Interviewer: The target is TIFA inhibitor from Latimeria chalumnae: MEEQVSVLNISLHHPEQERNGVFSEVPAQLQQDLSPIVFGRGADCTVRLQHQQVSRRHLQLEPYLEKGDLHLRFSLKNLSRKSSMTVNGTQLWYLHQVPLSGATRVLLEPGIHMLINLEPGISSKELTCRFHLSQSPLITWLKPEESKD

The starting design is a 94-residue minibinder: SEEEEKKAVDAILEKLDDDIIKKVKEKSNFSEEEEEEAVRIVKEELRDRIRKAYEKIGNPEELYSKAKDQLLLFVLFRYAKDYIEKKREEEENQ

Predicted complex (target, then binder):
Amino acid sequence: MEEQVSVLNISLHHPEQERNGVFSEVPAQLQQDLSPIVFGRGADCTVRLQHQQVSRRHLQLEPYLEKGDLHLRFSLKNLSRKSSMTVNGTQLWYLHQVPLSGATRVLLEPGIHMLINLEPGISSKELTCRFHLSQSPLITWLKPEESKD
Amino acid sequence: SEEEEKKAVDAILEKLDDDIIKKVKEKSNFSEEEEEEAVRIVKEELRDRIRKAYEKIGNPEELYSKAKDQLLLFVLFRYAKDYIEKKREEEENQ
């Protein structure tokens, strides 16, 4: 029996995170009703990133369904007009989006590293987002071939 | 067969009627006509998805379990809501 993805594990890192407070308003966990999760500096974002160079609405993580499928998938969308962003090493331009297909590594200006893992969960009613502040960049933590077993 | 598939899909949707109606009512400020349209859209989308999954799984009980997932129903409702709100905006711009 295939299980629905209902947990997002999101690791965040910035080289100066202890001094600049960029993640000071990031909760340890959120329960979410599958509305888009918006990251940004703005007060109306789901997750606020406290840094002058972060756009008010910067990055969106959204559940969606492929045609003819009952299984939820997730996509990332760049909402920042002025900032560059890479997803698994590939450039993601303003208003473009890319599906998540496993461990997903995002690099945002101004030096924010994000690692997103999709997991099945216990709850079938809400999406659980768990946030972890990493002490190191995440680029080598979860190689896809090493984590499949 | 196609007839066994149709019967299984119809039975699953019948079991989900109340869940779909409840989701639409608790998540919208729609008029009665808009609620009926939202329910219709959700049911049509769900029917197509269940039918396609039936070709792969072939087990009605497993399909029902997957189809009654509240996360899934919420996403389908959001699609219906977006469609209805877009329709309102087009009418207002005329």
């Amino acid at each position: 029996m295939e299980e629905q993805v209902s947990v997002l594990n999101i690791s965040l890192h910035h080289p100066e995170q202890e001094r600049n407070g960029v993640f000071s308003e990031v909760p340890a966990q959120l329960q979410q009703d599958l509305s888009p999760i918006v990251f940004g500096r703005g007060a109306d974002c789901t997750v606020r990133l406290q840094h002058q160079q972060v756009s008010r609405r910067h990055l969106q993580l959204e559940p969606y369904l492929e045609k003819g499928d009952l299984h939820l998938r997730f996509s990332l969308k760049n909402l920042s007009r002025k900032s560059s962003m890479t997803v698994n090493g590939t450039q993601l331009w303003y208003l473009h989006q890319v599906p998540l297909s496993g461990a997903t590594r995002v690099l945002l200006e101004p030096g924010i590293h994000m690692l997103i893992n999709l997991e099945p969960g216990i709850s079938s009613k809400e999406l659980t987002c768990r946030f972890h502040l990493s002490q190191s960049p995440l680029i080598t933590w979860l190689k896809p071939e090493e984590s499949k077993d | 067969s196609e007839e066994e598939e149709k019967k299984a899909v119809d039975a699953i949707l019948e079991k989900l009627d109340d869940d779909i109606i409840k989701k639409v009512k608790e998540k919208s400020n729609f008029s009665e006509e808009e609620e009926e349209e939202a329910v219709r859209i959700v049911k049509e989308e769900l029917r197509d998805r269940i039918r396609k999954a039936y070709e792969k799984i072939g087990n009605p009980e497993e399909l029902y379990s997957k189809a009654k997932d509240q996360l899934l129903l919420f996403v389908l409702f959001r699609y219906a809501k977006d469609y209805i709100e877009k329709k309102r905006e087009e009418e207002e711009n005329q």

Where do they meet?

Designer: Mostly at target loops. Binder helix 4 lies against target Leu34, Leu65, Leu70, Leu72 and Ser124 to Glu126, while helix 2 meets the loop around target Gly68. All structures and outcomes here are predicted, not measured.

Interviewer: What does Arg49Gln/Leu71Gln/Phe74Leu do to binding?

Designer: Predicted binding falls, so the start remains our baseline. Binder Arg49 originally hydrogen-bonds to the backbone of target Glu66 and Asp69, while Leu71 and Phe74 cover target Leu34. The variant cannot be placed reliably, and this round singles out no replacement.

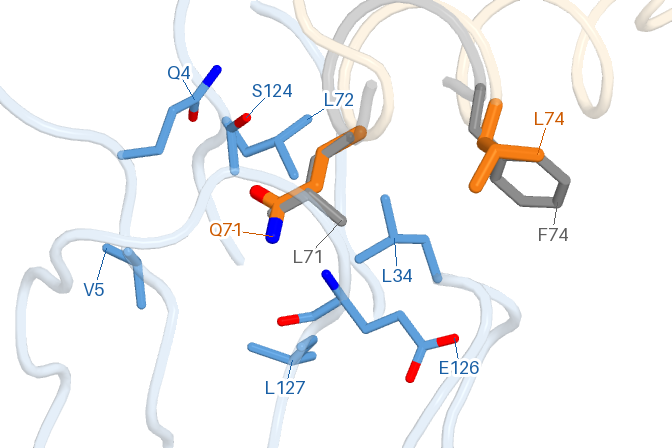
Leu71Gln and Phe74Leu near target Leu34 and Glu126, with old side chains gray, new ones orange and target residues blue. In every panel, a dashed line is a polar contact in that particular model; the text follows the consensus of the predictions, so the two can differ.

Interviewer: Should Phe74His go forward?

Designer: It is optional: predicted binding is about the same, and the baseline keeps phenylalanine. Histidine still rests against target Leu34 and trades packing on target Asp33 for a hydrogen bond to its backbone, apparently an even exchange.

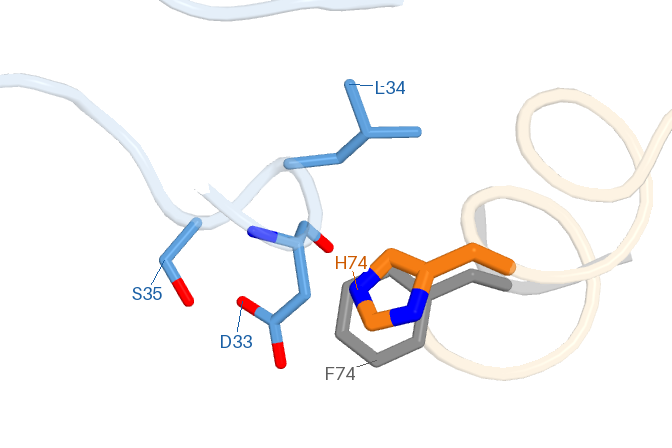
Phe74His beside target Asp33, Leu34 and Ser35.

Interviewer: Does Asp69Asn/Val75Phe gain or lose affinity?

Designer: It gains predicted affinity and becomes the baseline. Binder Asp69 only grazes the target, whereas asparagine hydrogen-bonds to target Gln4 and the Leu70 backbone. Phe75 keeps valine's contacts with target Leu34, Leu65 and Leu72 and adds Pro63, plausibly filling that hydrophobic patch better. Either replacement could drive the gain, which comes despite binder Arg78 losing its salt bridge to target Glu62.

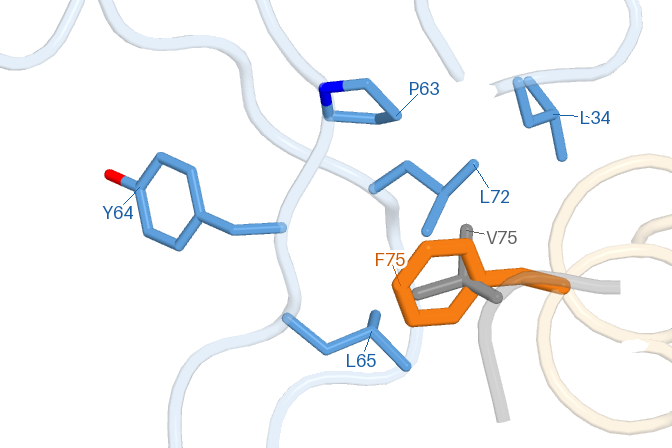
Val75Phe among target Leu34, Pro63, Leu65 and Leu72.

Interviewer: Would Leu63Arg/Lys66Arg/Gln70His make the binder better?

Designer: Probably not; it looks far worse. In the baseline, binder Leu63 brushes target Leu70, Lys66 packs against that same leucine, and binder Gln70 lies against target Lys125. With no dependable pose for the variant, the cause stays unclear.

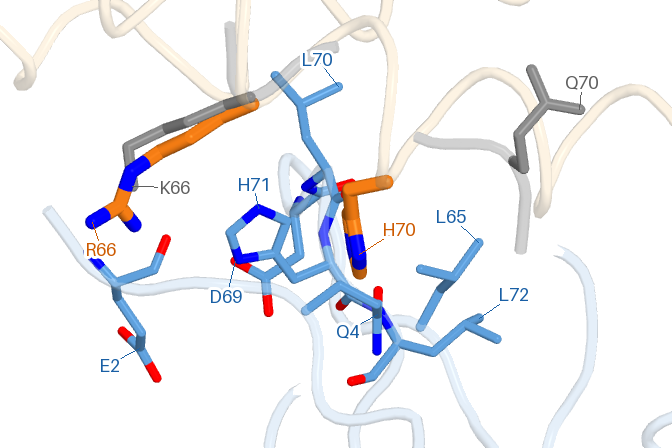
Lys66Arg and Gln70His, overlaid on the earlier pose near target Gln4 and Leu70.

Interviewer: Is Leu71Gln alone beneficial for engaging the target?

Designer: No, it is predicted to be detrimental. Binder Leu71 packs against target Gln4, Ser6 and Glu126. Glutamine hydrogen-bonds to Gln4 and the Glu126 backbone, but binder Asn69 loses its backbone bond and binder Gln70 leaves target Lys125. The new polar contacts seem not to repay those losses.

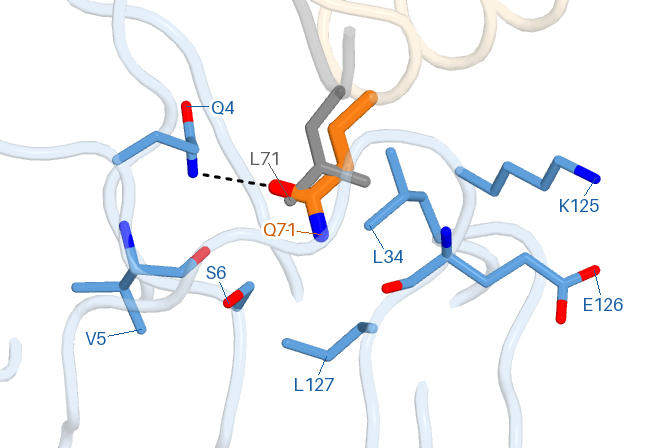
Leu71Gln beside target Gln4, Ser6 and Glu126.

Interviewer: What is the binding outcome of Lys66Asp?

Designer: A large predicted reduction, with no reliable placement on the target. Lysine's long hydrocarbon stem can lie against target Leu70; short, negatively charged aspartate probably cannot. The earlier variant containing Arg66 also fares badly, though its other replacements obscure whether arginine would serve.

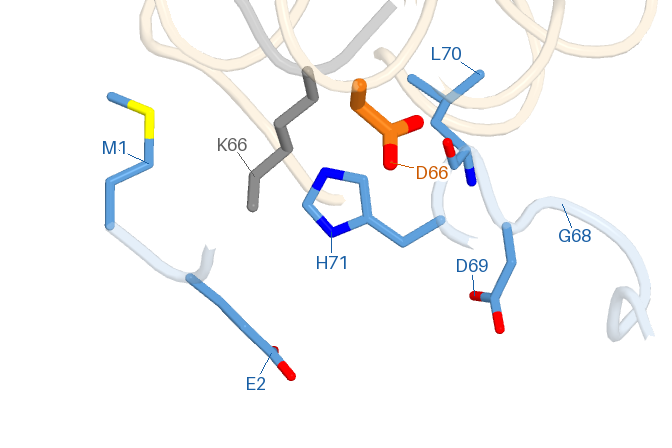
Lys66Asp, overlaid on the earlier pose near target Glu2, Asp69 and Leu70.

Interviewer: Should Glu62Ala/Phe75Tyr be kept?

Designer: No; it seems to undermine predicted binding. Alanine gives up a faint contact with target Met1. Tyrosine keeps phenylalanine's partners and adds target Tyr64, but binder Asn69 loses both hydrogen bonds. A hydroxyl may sit awkwardly in this nonpolar patch, although neither replacement is isolated.

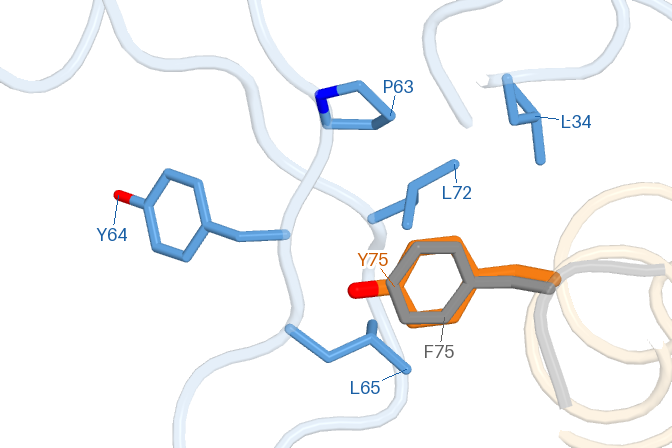
Phe75Tyr among target Leu34, Pro63, Tyr64 and Leu65.

Interviewer: Does Arg78His lose or gain affinity against the baseline?

Designer: It loses predicted affinity. Binder Arg78 lies against target Leu34 and hydrogen-bonds to its backbone. Histidine holds no lasting contact, probably because it lacks the reach.

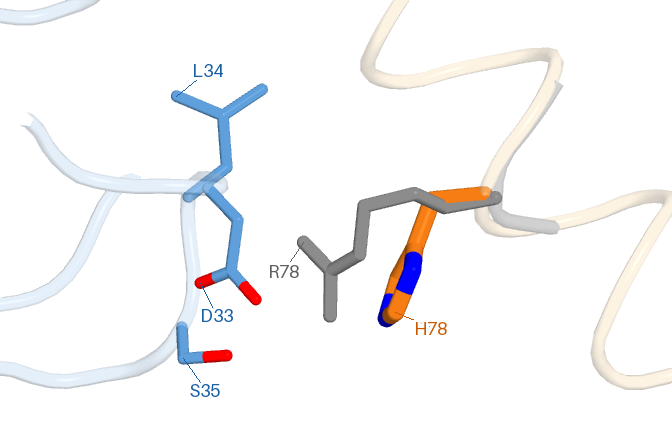
Arg78His near target Asp33, Leu34 and Ser35.

Interviewer: Would Phe74Leu by itself improve the binder?

Designer: Probably, yes; the prediction improves, and it joins the baseline. Both side chains pack against target Asp33 and Leu34, so the contacts do not explain the gain. This replacement also belongs to the first round's losing trio, showing how a group can hide a useful member.

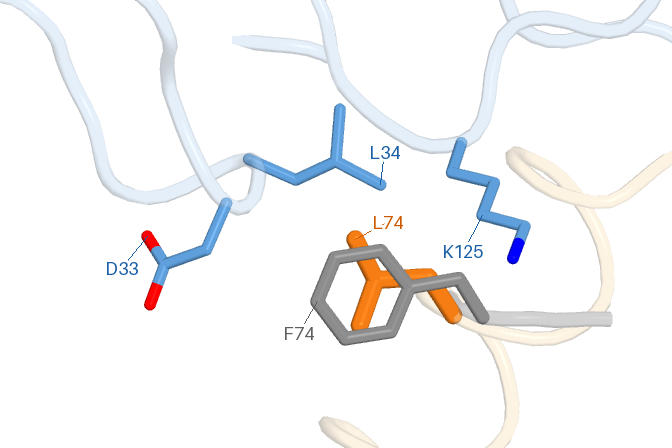
Phe74Leu beside target Asp33, Leu34 and Lys125.

Interviewer: Can Ala8Val/Arg49Gln/Lys52Leu be regarded as beneficial?

Designer: Yes, the prediction favors it, and all three carry forward. Gln49 keeps arginine's hydrogen bonds to the backbone of target Glu66 and Asp69 and adds one to Gly68. Leu52 extends its position's packing from target Gly68 to Lys67, perhaps also relieving repulsion between lysines. Binder Val8 makes no lasting target contact. The loop appears more closely held, but the credit cannot be divided.

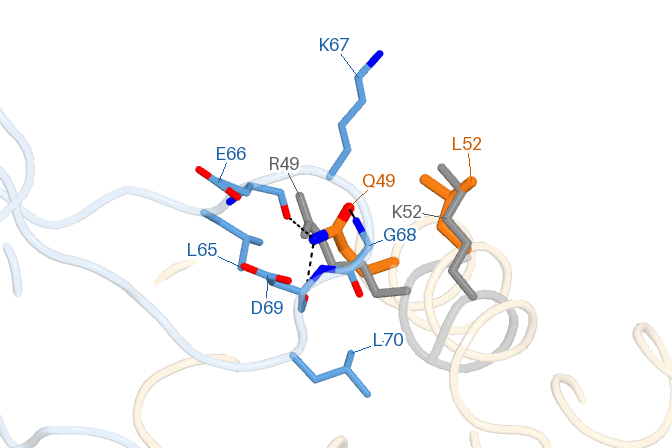
Arg49Gln and Lys52Leu along target Leu65 to Leu70.

Interviewer: What happens to binding with Ile50Met/Glu55Lys/Ser65Glu?

Designer: It is predicted to weaken. Methionine packs against target Leu70, which isoleucine only skims, and the other two positions stay off the target. These contacts leave the loss unexplained.

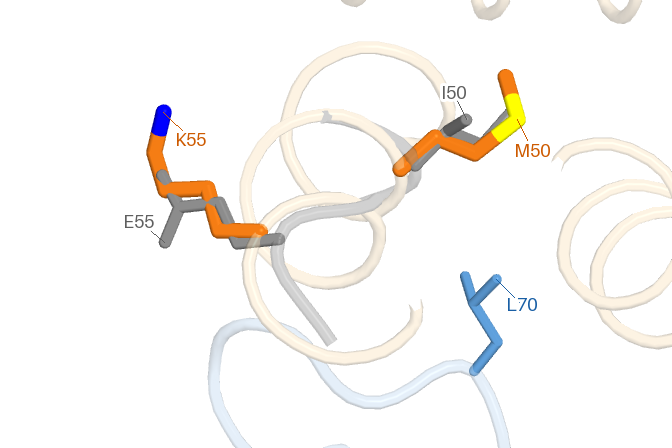
Ile50Met and Glu55Lys, shown with target Leu70.

Interviewer: Should Ile50Lys/Arg78Gln be carried forward?

Designer: No; predicted binding is far worse, and no trustworthy pose emerges. In this baseline, binder Arg78 forms a salt bridge and a backbone hydrogen bond with target Asp33. Neutral glutamine cannot keep the bridge, while Lys50 would put a charge near hydrophobic target Leu70. Either could contribute.

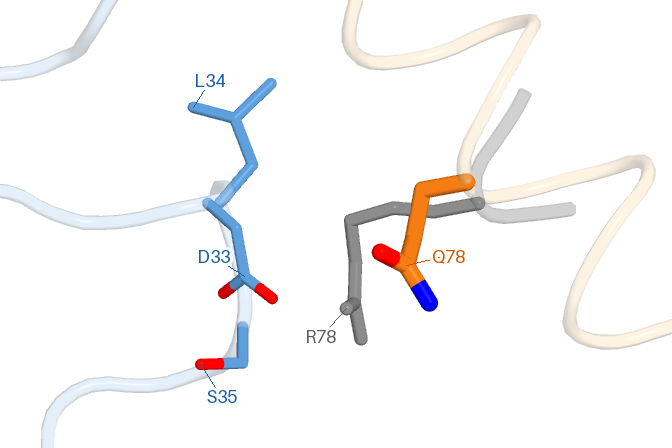
Arg78Gln, overlaid on the earlier pose near target Asp33, Leu34 and Ser35.

Interviewer: Does Asn59Ser gain or lose affinity?

Designer: Neither, by the prediction, so the baseline stands. This binder loop position has no steady hold on the target with either side chain.

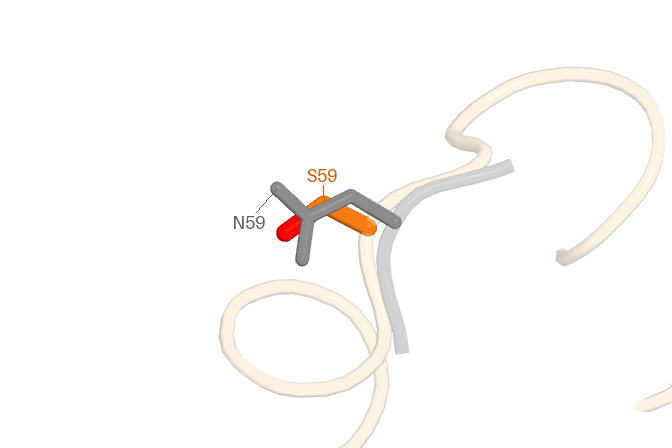
Asn59Ser, with no target residue close enough to draw.

Interviewer: Would Val42Ile/Glu55Lys make a better binder?

Designer: Probably not; it looks unchanged and is not kept. Both positions lie on binder helix 2, without persistent target contacts before or after.

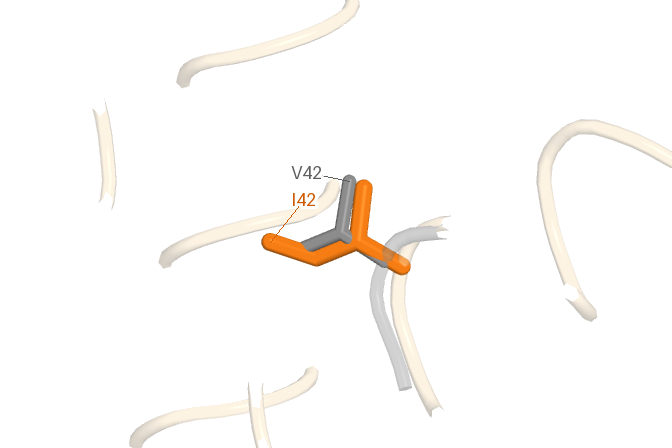
Val42Ile, with no target residue in drawing range.

Interviewer: Is Lys22Glu beneficial for engagement?

Designer: No, it is computed to be detrimental. Neither side chain on binder helix 1 engages the target, yet binder Gln49 loses its bond to the backbone of target Asp69. The charge reversal may act indirectly; the contacts do not show how.

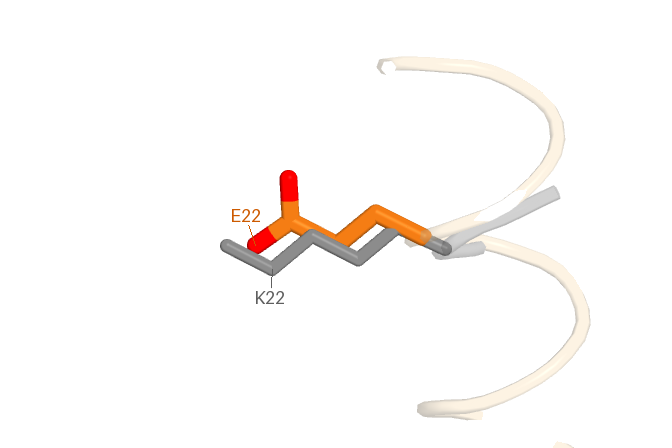
Lys22Glu, with no target residue near enough to show.

Interviewer: Which design is best overall?

Designer: The one carrying Ala8Val/Arg49Gln/Lys52Leu/Asp69Asn/Phe74Leu/Val75Phe, predicted to be far better than the start, with a confidently modelled interface: SEEEEKKVVDAILEKLDDDIIKKVKEKSNFSEEEEEEAVRIVKEELRDQIRLAYEKIGNPEELYSKAKNQLLLLFLFRYAKDYIEKKREEEENQ

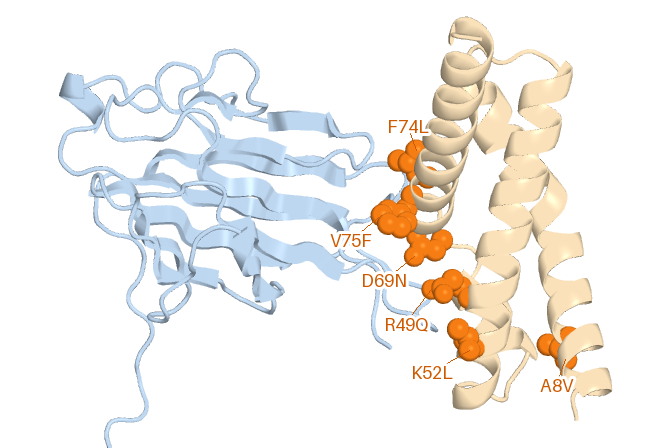
The final complex, with the target pale blue, the binder pale orange and side chains that differ from the start as orange spheres.

Interviewer: What does this target want from a binder?

Designer: The predictions favor a nonpolar face on binder helix 4: Leu71 against target Gln4, Ser6 and Glu126, then Leu72, Leu74 and Phe75 across the target's leucines. Around it, they favor binder Lys66 against target Leu70 and a long, positive Arg78 reaching target Asp33. Hydrogen-bonding amides at binder positions 49 and 69 and leucine at 52 also look suitable, though, like Phe75, they gain only in combination.

They disfavor glutamine at binder position 71, aspartate at 66, histidine at 78 and glutamate at 22. Tyr75, Gln78 and methionine or lysine at 50 are suspect only as members of losing groups.